# Side-chain changes in a minibinder against a bacterial flavodoxin-like domain-containing protein

The target was a bacterial flavodoxin-like domain-containing protein.

Target sequence: MSNQSIKIIYASTSGNVEVVCDTVAEFLKEKGIESELFRSEQTSIDLIRENSLFLFATSTWENGTLNPFYMKLYKEMNELDLTGKRAGFIGLGDIRYEPVLFCAGLDVLKKRFTEKGGEEIHVNLKLNGDPYEFLDTVVKIWVDNFIKVLNKENDSKK

Starting binder sequence: MRLEDRMLRLLRRLERDRRLMRLAFKLYVAMFFRPGAEEDPEAKREAVRRFKEQAREVAADRGIDIDDLPDDPEEFVDAFMEKLEEQQ

The predicted pose of the binder on its target:
Amino acid sequence: MSNQSIKIIYASTSGNVEVVCDTVAEFLKEKGIESELFRSEQTSIDLIRENSLFLFATSTWENGTLNPFYMKLYKEMNELDLTGKRAGFIGLGDIRYEPVLFCAGLDVLKKRFTEKGGEEIHVNLKLNGDPYEFLDTVVKIWVDNFIKVLNKENDSKK
Amino acid sequence: MRLEDRMLRLLRRLERDRRLMRLAFKLYVAMFFRPGAEEDPEAKREAVRRFKEQAREVAADRGIDIDDLPDDPEEFVDAFMEKLEEQQ
Repeated sequence: MSNQSIKIIYASTSGNVEVVCDTVAEFLKEKGIESELFRSEQTSIDLIRENSLFLFATSTWENGTLNPFYMKLYKEMNELDLTGKRAGFIGLGDIRYEPVLFCAGLDVLKKRFTEKGGEEIHVNLKLNGDPYEFLDTVVKIWVDNFIKVLNKENDSKK
Repeated sequence: MRLEDRMLRLLRRLERDRRLMRLAFKLYVAMFFRPGAEEDPEAKREAVRRFKEQAREVAADRGIDIDDLPDDPEEFVDAFMEKLEEQQ
């Protein structure tokens, strides 16, 4: 377990998701956890097939849809059995849309991951609007708690 | 590079142009997310023709004569990308 790298796969159109993911990676590093960032549209499905621990991050597109740059991986995931794979989920949205649509694009991605056998291992991080004020507060706490959940799961599987 | 990957690069190039991006995303879905679409070249060609009809005015507002671009999906994606790169 100690050498497992978390694969952070993200779709960002304005840079905000990327900023959040960079921050998450730095907080993981402070706790001795390696991670690597990948743009979703540049990511081979082999990355998912060959690894077991992920963070999926995306903003929501128009009318609550999945970010376009995640669509290829989303389609390709339908051909996989994701049993044994674990993931956390990070969404950026804008509450000015109806509340039912807030971060709905993340929910689309999460639904497929779990339907194919993957395990959601922590409460989702869902941020509204500009993330900069939340990085040292909400995001940091979320990462600390993600690590605790991950450690408990790893211990129970021994 | 596969056509889907080139189309995603095209979408990335259009990401700050919401009107054109919305239309190009519909093209992407039509070419790659319909059952059997990956093995149906005529369906992809029809999707390009439909995109050209829908995007004609929007593209013209950006100085692009979409009707001058080929209807063949492979050639269209590459030619459209070249036009966008010329417009800066």

All structures and effects on binding described here were predicted by computation, and none was measured experimentally.

## 1. Q54E

Q54E was predicted to leave binding essentially unchanged. The binder's Q54 lay in helix 3 and had no lasting contact with the target, and neither did the glutamate that replaced it. The new negative charge presumably sat too far from the interface to matter. The starting design remained the running best.

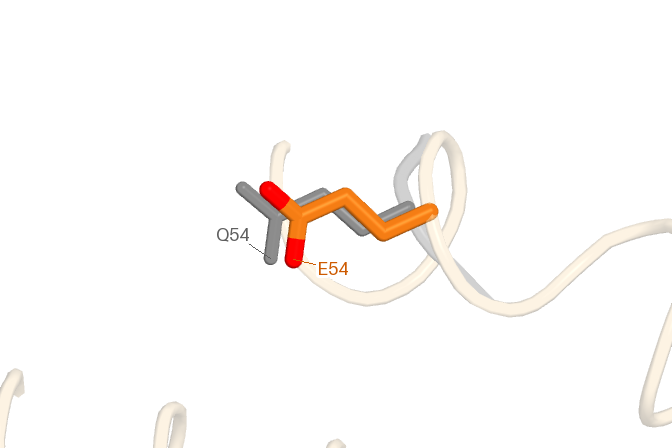
Close-up of Q54E, with the old side chain in gray and the new one in orange; target residues, blue in these close-ups, are too distant to be drawn here. Only one of the repeated predictions is pictured each time, with dashes for its possible hydrogen bonds; only those that persist from model to model count as bonds in the text.

## 2. F33I

F33I was predicted to strengthen binding. In binder helix 2, F33 had packed against the target's M71 and K75, and isoleucine kept the same partners. Methionine and the hydrocarbon stem of lysine both offer flexible, nonpolar surfaces, which a compact branched side chain may have fitted more comfortably than a flat ring. The change was carried into the running best.

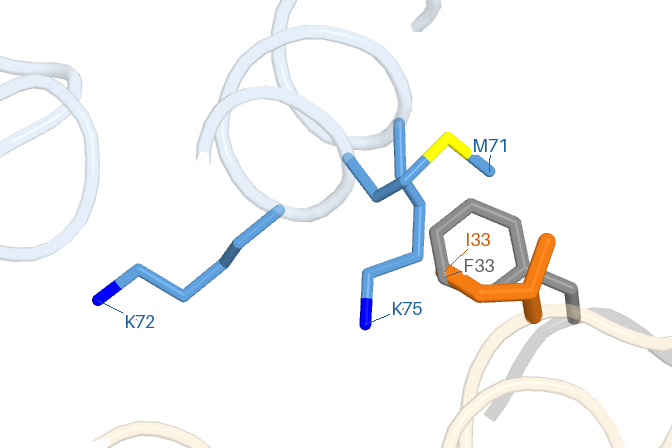
Close-up of F33I with target residues M71, K72 and K75.

## 3. R12Y

With R12Y, the modelled interface deteriorated severely. From binder helix 1, R12 had formed a salt bridge with the target's E41, hydrogen-bonded to the backbone of target S12 and packed against target F69, despite the like charge of target R39 nearby. The tyrosine variant could not be placed reliably on the target. Tyrosine can pack and donate a hydrogen bond, but it lacks arginine's charge and flexible reach, which probably held this group of interactions together. The change was discarded.

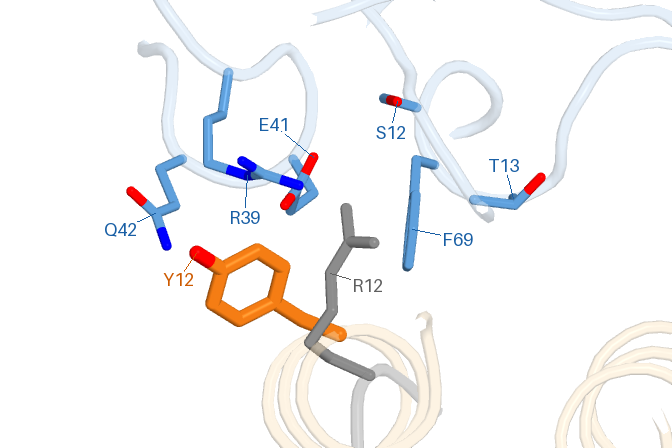
Close-up of R12Y with target residues S12, T13, R39, E41, Q42 and F69.

## 4. L8F

The L8F variant was predicted to bind much more weakly. The binder's L8, in helix 1, had rested against the target's K72, whereas phenylalanine left the position of the whole binder uncertain. Both side chains are hydrophobic, so the likelier difficulty was the shape of a rigid ring in a space that had suited leucine. The running best kept L8.

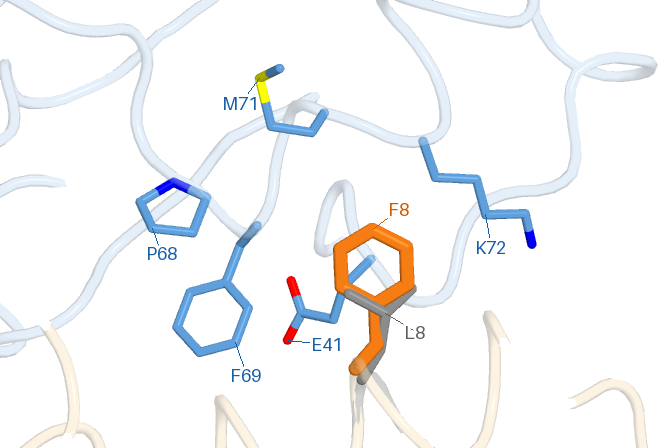
Close-up of L8F with target residues E41, P68, F69, M71 and K72.

## 5. R22Y

R22Y was predicted to weaken binding greatly. R22, in binder helix 2, had made a salt bridge with the target's E62, and no dependable complex emerged with tyrosine in its place. A neutral aromatic side chain cannot form that ion pair, which suggested that a positive charge facing E62 helped to anchor the helix. Arginine was retained.

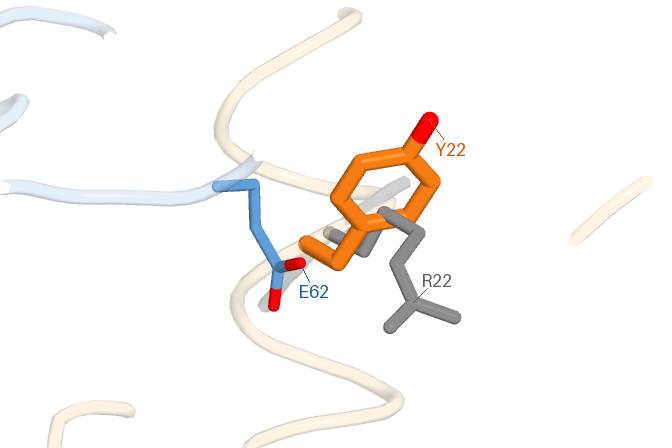
Close-up of R22Y with target residue E62.

## 6. L11F

The modelled interface deteriorated sharply with L11F. In binder helix 1, L11 had packed against the target's F69. Although two phenylalanines can pack favorably, this variant had no well-defined binding arrangement. The larger side chain may have crowded F69 or disturbed the binder's own helix packing. It was not carried forward.

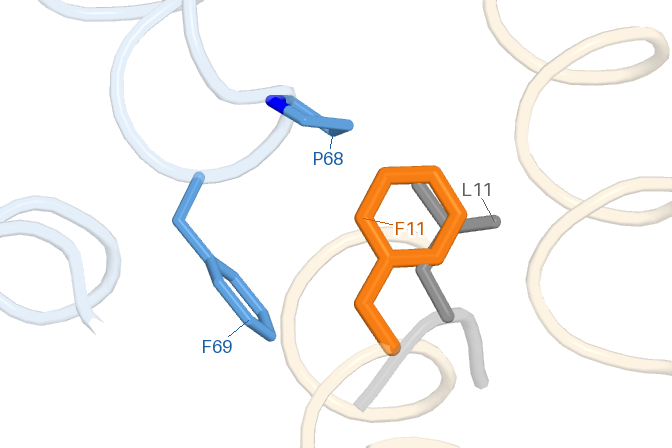
Close-up of L11F with target residues P68 and F69.

## 7. L11R

L11R was predicted to bind far worse than the running best. It replaced the binder's nonpolar contact with target F69 by a long, charged side chain, and the resulting complex was too uncertain to interpret. Arginine can interact well with aromatic rings, but burying its charge is costly. Together with L11F, the result suggested a preference for a modest aliphatic side chain, and L11 stayed.

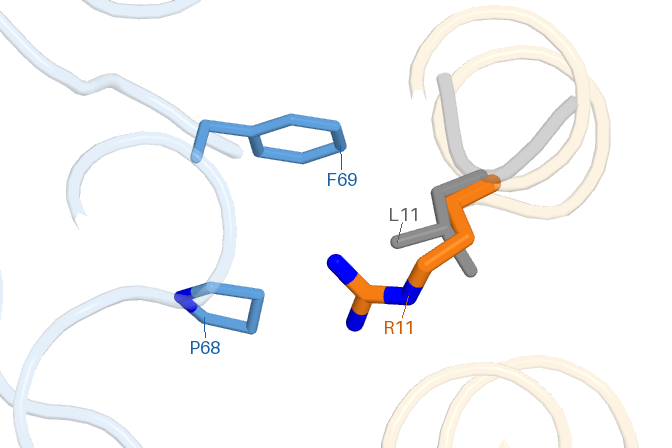
Close-up of L11R with target residues P68 and F69, the variant superimposed on the earlier design's pose.

## 8. D5E

D5E was predicted to weaken binding substantially. D5, near the start of binder helix 1, had formed a salt bridge with the target's K72. Glutamate preserved the charge and added only a methylene group, yet the binder no longer had a credible placement. The ion pair may have depended on aspartate's shorter reach, although the contacts did not explain so large an effect. D5 was kept.

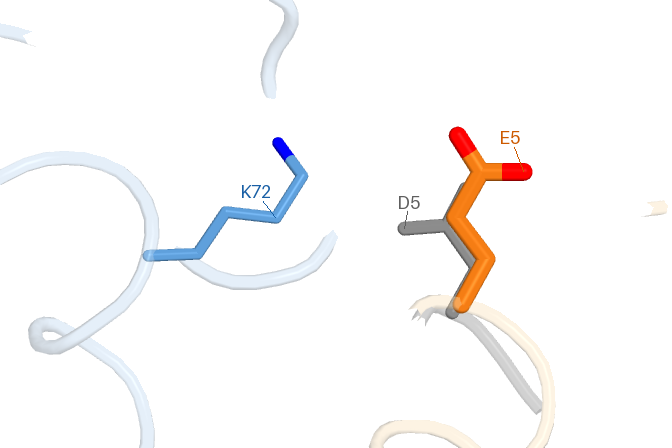
Close-up of D5E with target residue K72.

## 9. E4Q

The E4Q variant was predicted to bind much worse. In binder helix 1, E4 had packed against the target's K72 while forming a salt bridge with target K75. Glutamine gave no trustworthy model of the complex. Because it is nearly the same shape as glutamate, the loss of negative charge beside these lysines probably contributed. The running best was unchanged.

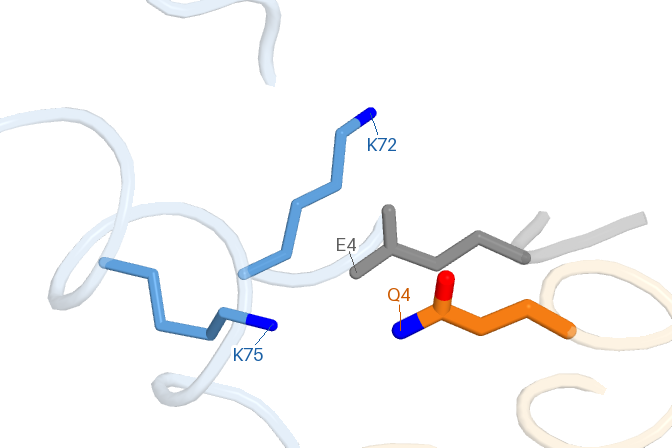
Close-up of E4Q with target residues K72 and K75.

## 10. L8H

L8H caused a large deterioration in the modelled interface. The binder's L8 had packed against target K72, but with histidine the binding arrangement was unresolved. Histidine is more polar than phenylalanine, yet both fared badly here, which pointed to a poor fit for flat rings against the lysine. Leucine again remained in place.

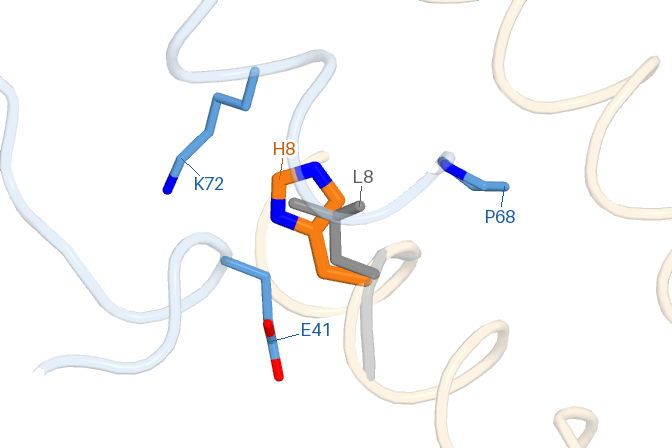
Close-up of L8H with target residues E41, P68 and K72, the variant overlaid on the earlier design's pose.

## 11. M21F

The M21F variant was predicted to bind much more tightly. M21, in binder helix 2, had packed against the target's W61, P68 and F69, and phenylalanine contacted the same residues. This patch is made of nonpolar rings, which are good partners for an aromatic side chain. Phenylalanine probably covered it more fully, with less flexibility to lose on binding than methionine. M21F joined F33I in the running best.

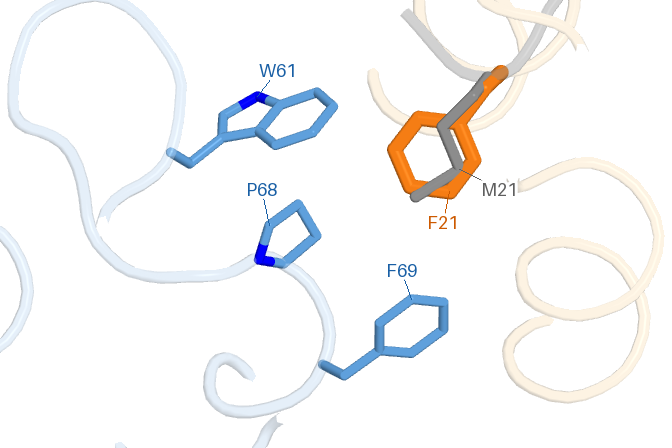
Close-up of M21F with target residues W61, P68 and F69.

## 12. Y28M

Y28M was predicted to weaken binding severely. In the running best, Y28 of binder helix 2 only grazed the target's M71 and K72, yet methionine left the complex without a reliable structure. Such light contact did not account for the loss. The tyrosine may have supported the binder's own fold, and it was retained.

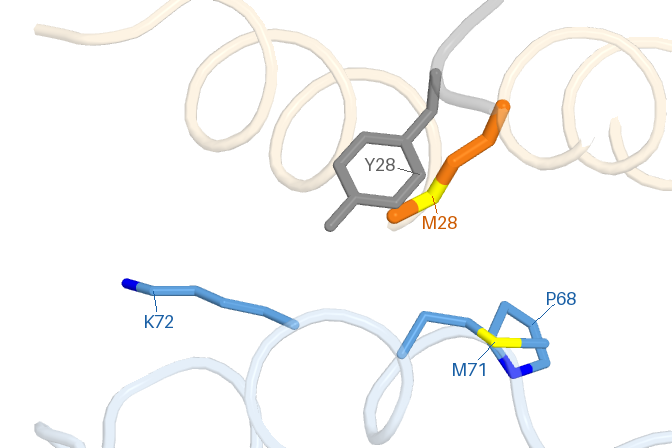
Close-up of Y28M with target residues P68, M71 and K72.

## 13. D5N

With D5N, the binder was predicted to bind far more weakly. The salt bridge from binder D5 to target K72 gave way to a marginal contact with the neutral asparagine. Elsewhere, the binder's R18 lost a salt bridge with target E62, and the backbone of binder F32 lost its hydrogen bond to target K75, suggesting a wider shift in the interface. Asparagine kept the length without the charge, and glutamate had kept the charge without the length, so this position appeared to need both. The change was rejected.

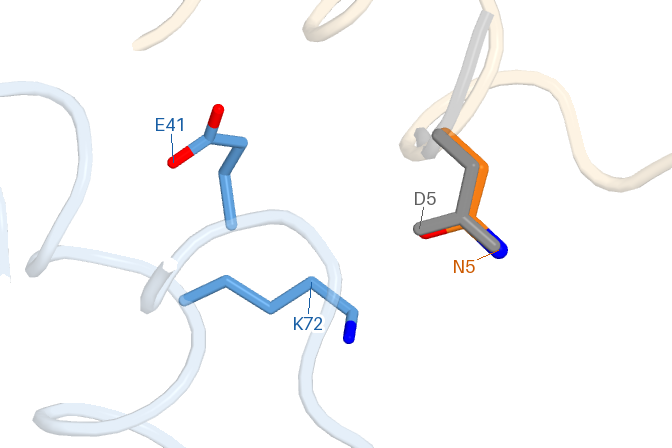
Close-up of D5N with target residues E41 and K72.

## 14. F25V

The modelled interface improved with F25V. In binder helix 2, F25 had packed against the target's P68 and M71, whereas the smaller valine reached only P68. The binder's Y28 and V29 now packed against M71, although binder R18 lost its salt bridge with target E62. Removing the ring may have let the helix settle closer to M71, with neighboring side chains taking over the contact. The running best now carried F33I+M21F+F25V.

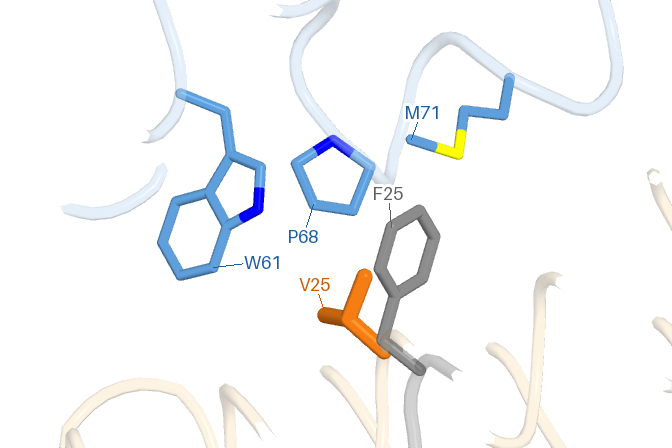
Close-up of F25V with target residues W61, P68 and M71.

## 15. R18K

R18K made no appreciable difference to predicted binding. By this stage R18, in binder helix 2, had no persistent contact with the target, and lysine made none either. The exchange preserved the positive charge at a position that apparently contributed little. It was not adopted.

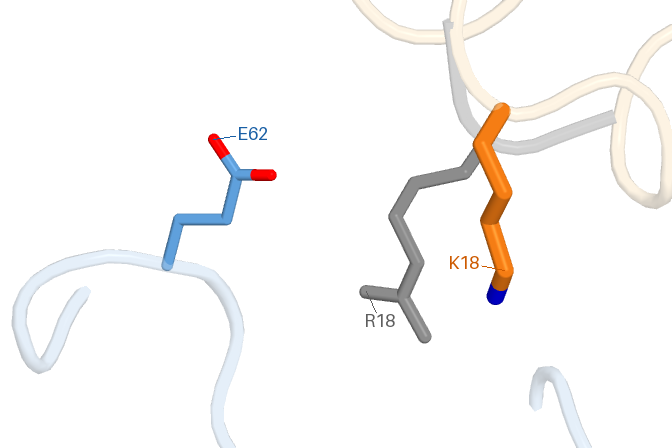
Close-up of R18K with target residue E62.

## 16. V29R

The V29R variant was predicted to bind about as well as the running best. Like valine, arginine at this position in binder helix 2 packed against the target's M71, presumably through its hydrocarbon stem. The binder's R2 gained a salt bridge with target E76, while binder I33 lost its packing against target K75. These effects may have offset each other, and V29 was kept.

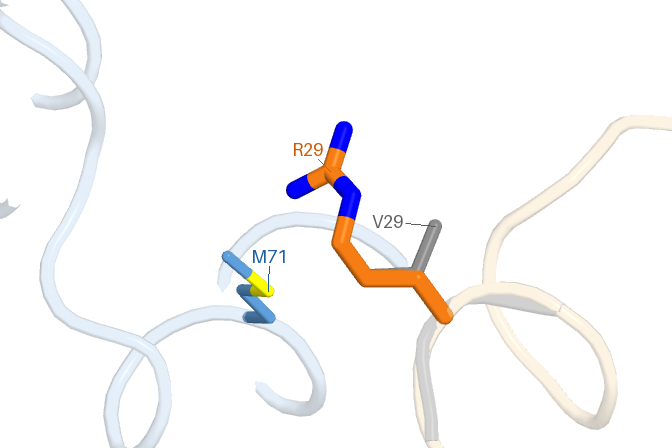
Close-up of V29R with target residue M71.

## 17. E4L

E4L was predicted to weaken binding. Leucine preserved the binder's packing against target K72 but could not replace the salt bridge with target K75. The salt bridge from binder D5 to K72 and the packing of binder I33 against K75 also disappeared. The penalty was smaller than that of E4Q on an earlier design, perhaps because nonpolar packing partly compensated for the missing charge. Glutamate stayed.

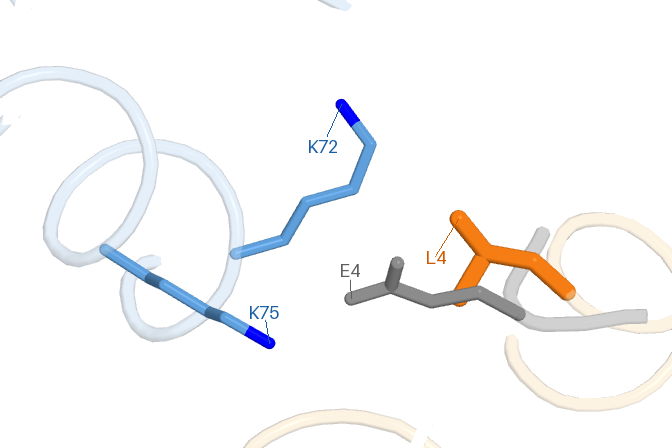
Close-up of E4L with target residues K72 and K75.

## 18. E4K

E4K was predicted to bind far worse. It put a positive charge where binder E4 had packed against target K72 and paired with target K75, and no convincing bound arrangement remained. Repulsion from those lysines was a plausible cause, consistent with every replacement tried here having removed the negative charge and fared worse. The change was discarded.

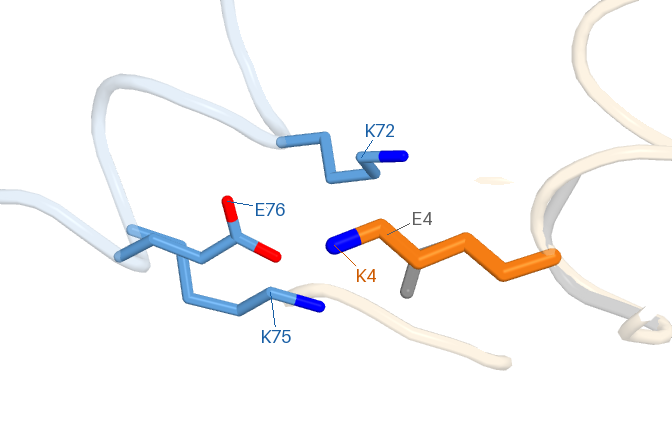
Close-up of E4K with target residues K72, K75 and E76, the variant placed on the earlier design's pose.

## The final design and what the target favors

The best design overall was M21F+F25V+F33I. It had a confidently modelled interface and was predicted to bind much more tightly than the starting design.

Final binder sequence: MRLEDRMLRLLRRLERDRRLFRLAVKLYVAMFIRPGAEEDPEAKREAVRRFKEQAREVAADRGIDIDDLPDDPEEFVDAFMEKLEEQQ

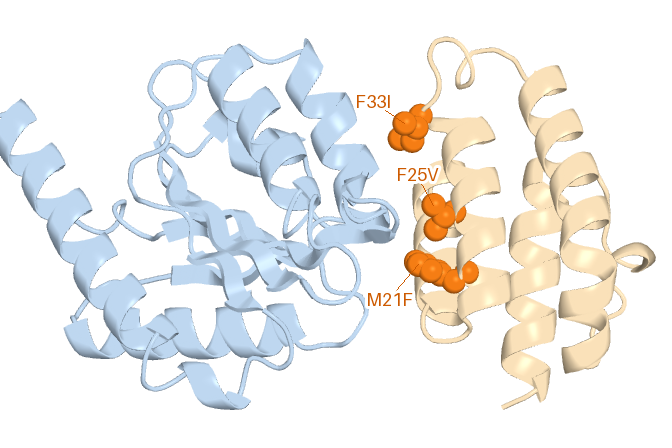
The whole final complex, with the target in pale blue, the binder in pale orange and the side chains that differ from the start as orange spheres.

The predictions favored a nonpolar center, supplied largely by binder helix 2, with each side chain sized to its site. An aromatic ring suited binder position 21, against the target's W61, P68 and F69. Smaller branched residues did better than phenylalanine at position 25, against target P68, and position 33, against target M71 and K75. Position 29 accepted valine or arginine against M71, while position 28 favored tyrosine over methionine. In helix 1, leucine was preferred at position 8, against target K72 and E41, and at position 11, against target F69.

Around this center, the predictions favored complementary charges: binder E4 with target K75, the short binder D5 with target K72, binder R12 with target E41 and the S12 backbone, and binder R22 with target E62. The binder's E38 and the backbone of its F32 also engaged K75, although neither residue was varied. The changes to avoid, according to these models, were rings at binder positions 8 and 11, arginine at 11, tyrosine in place of R12 or R22, a longer or neutral residue at 5, and loss or reversal of the negative charge at 4.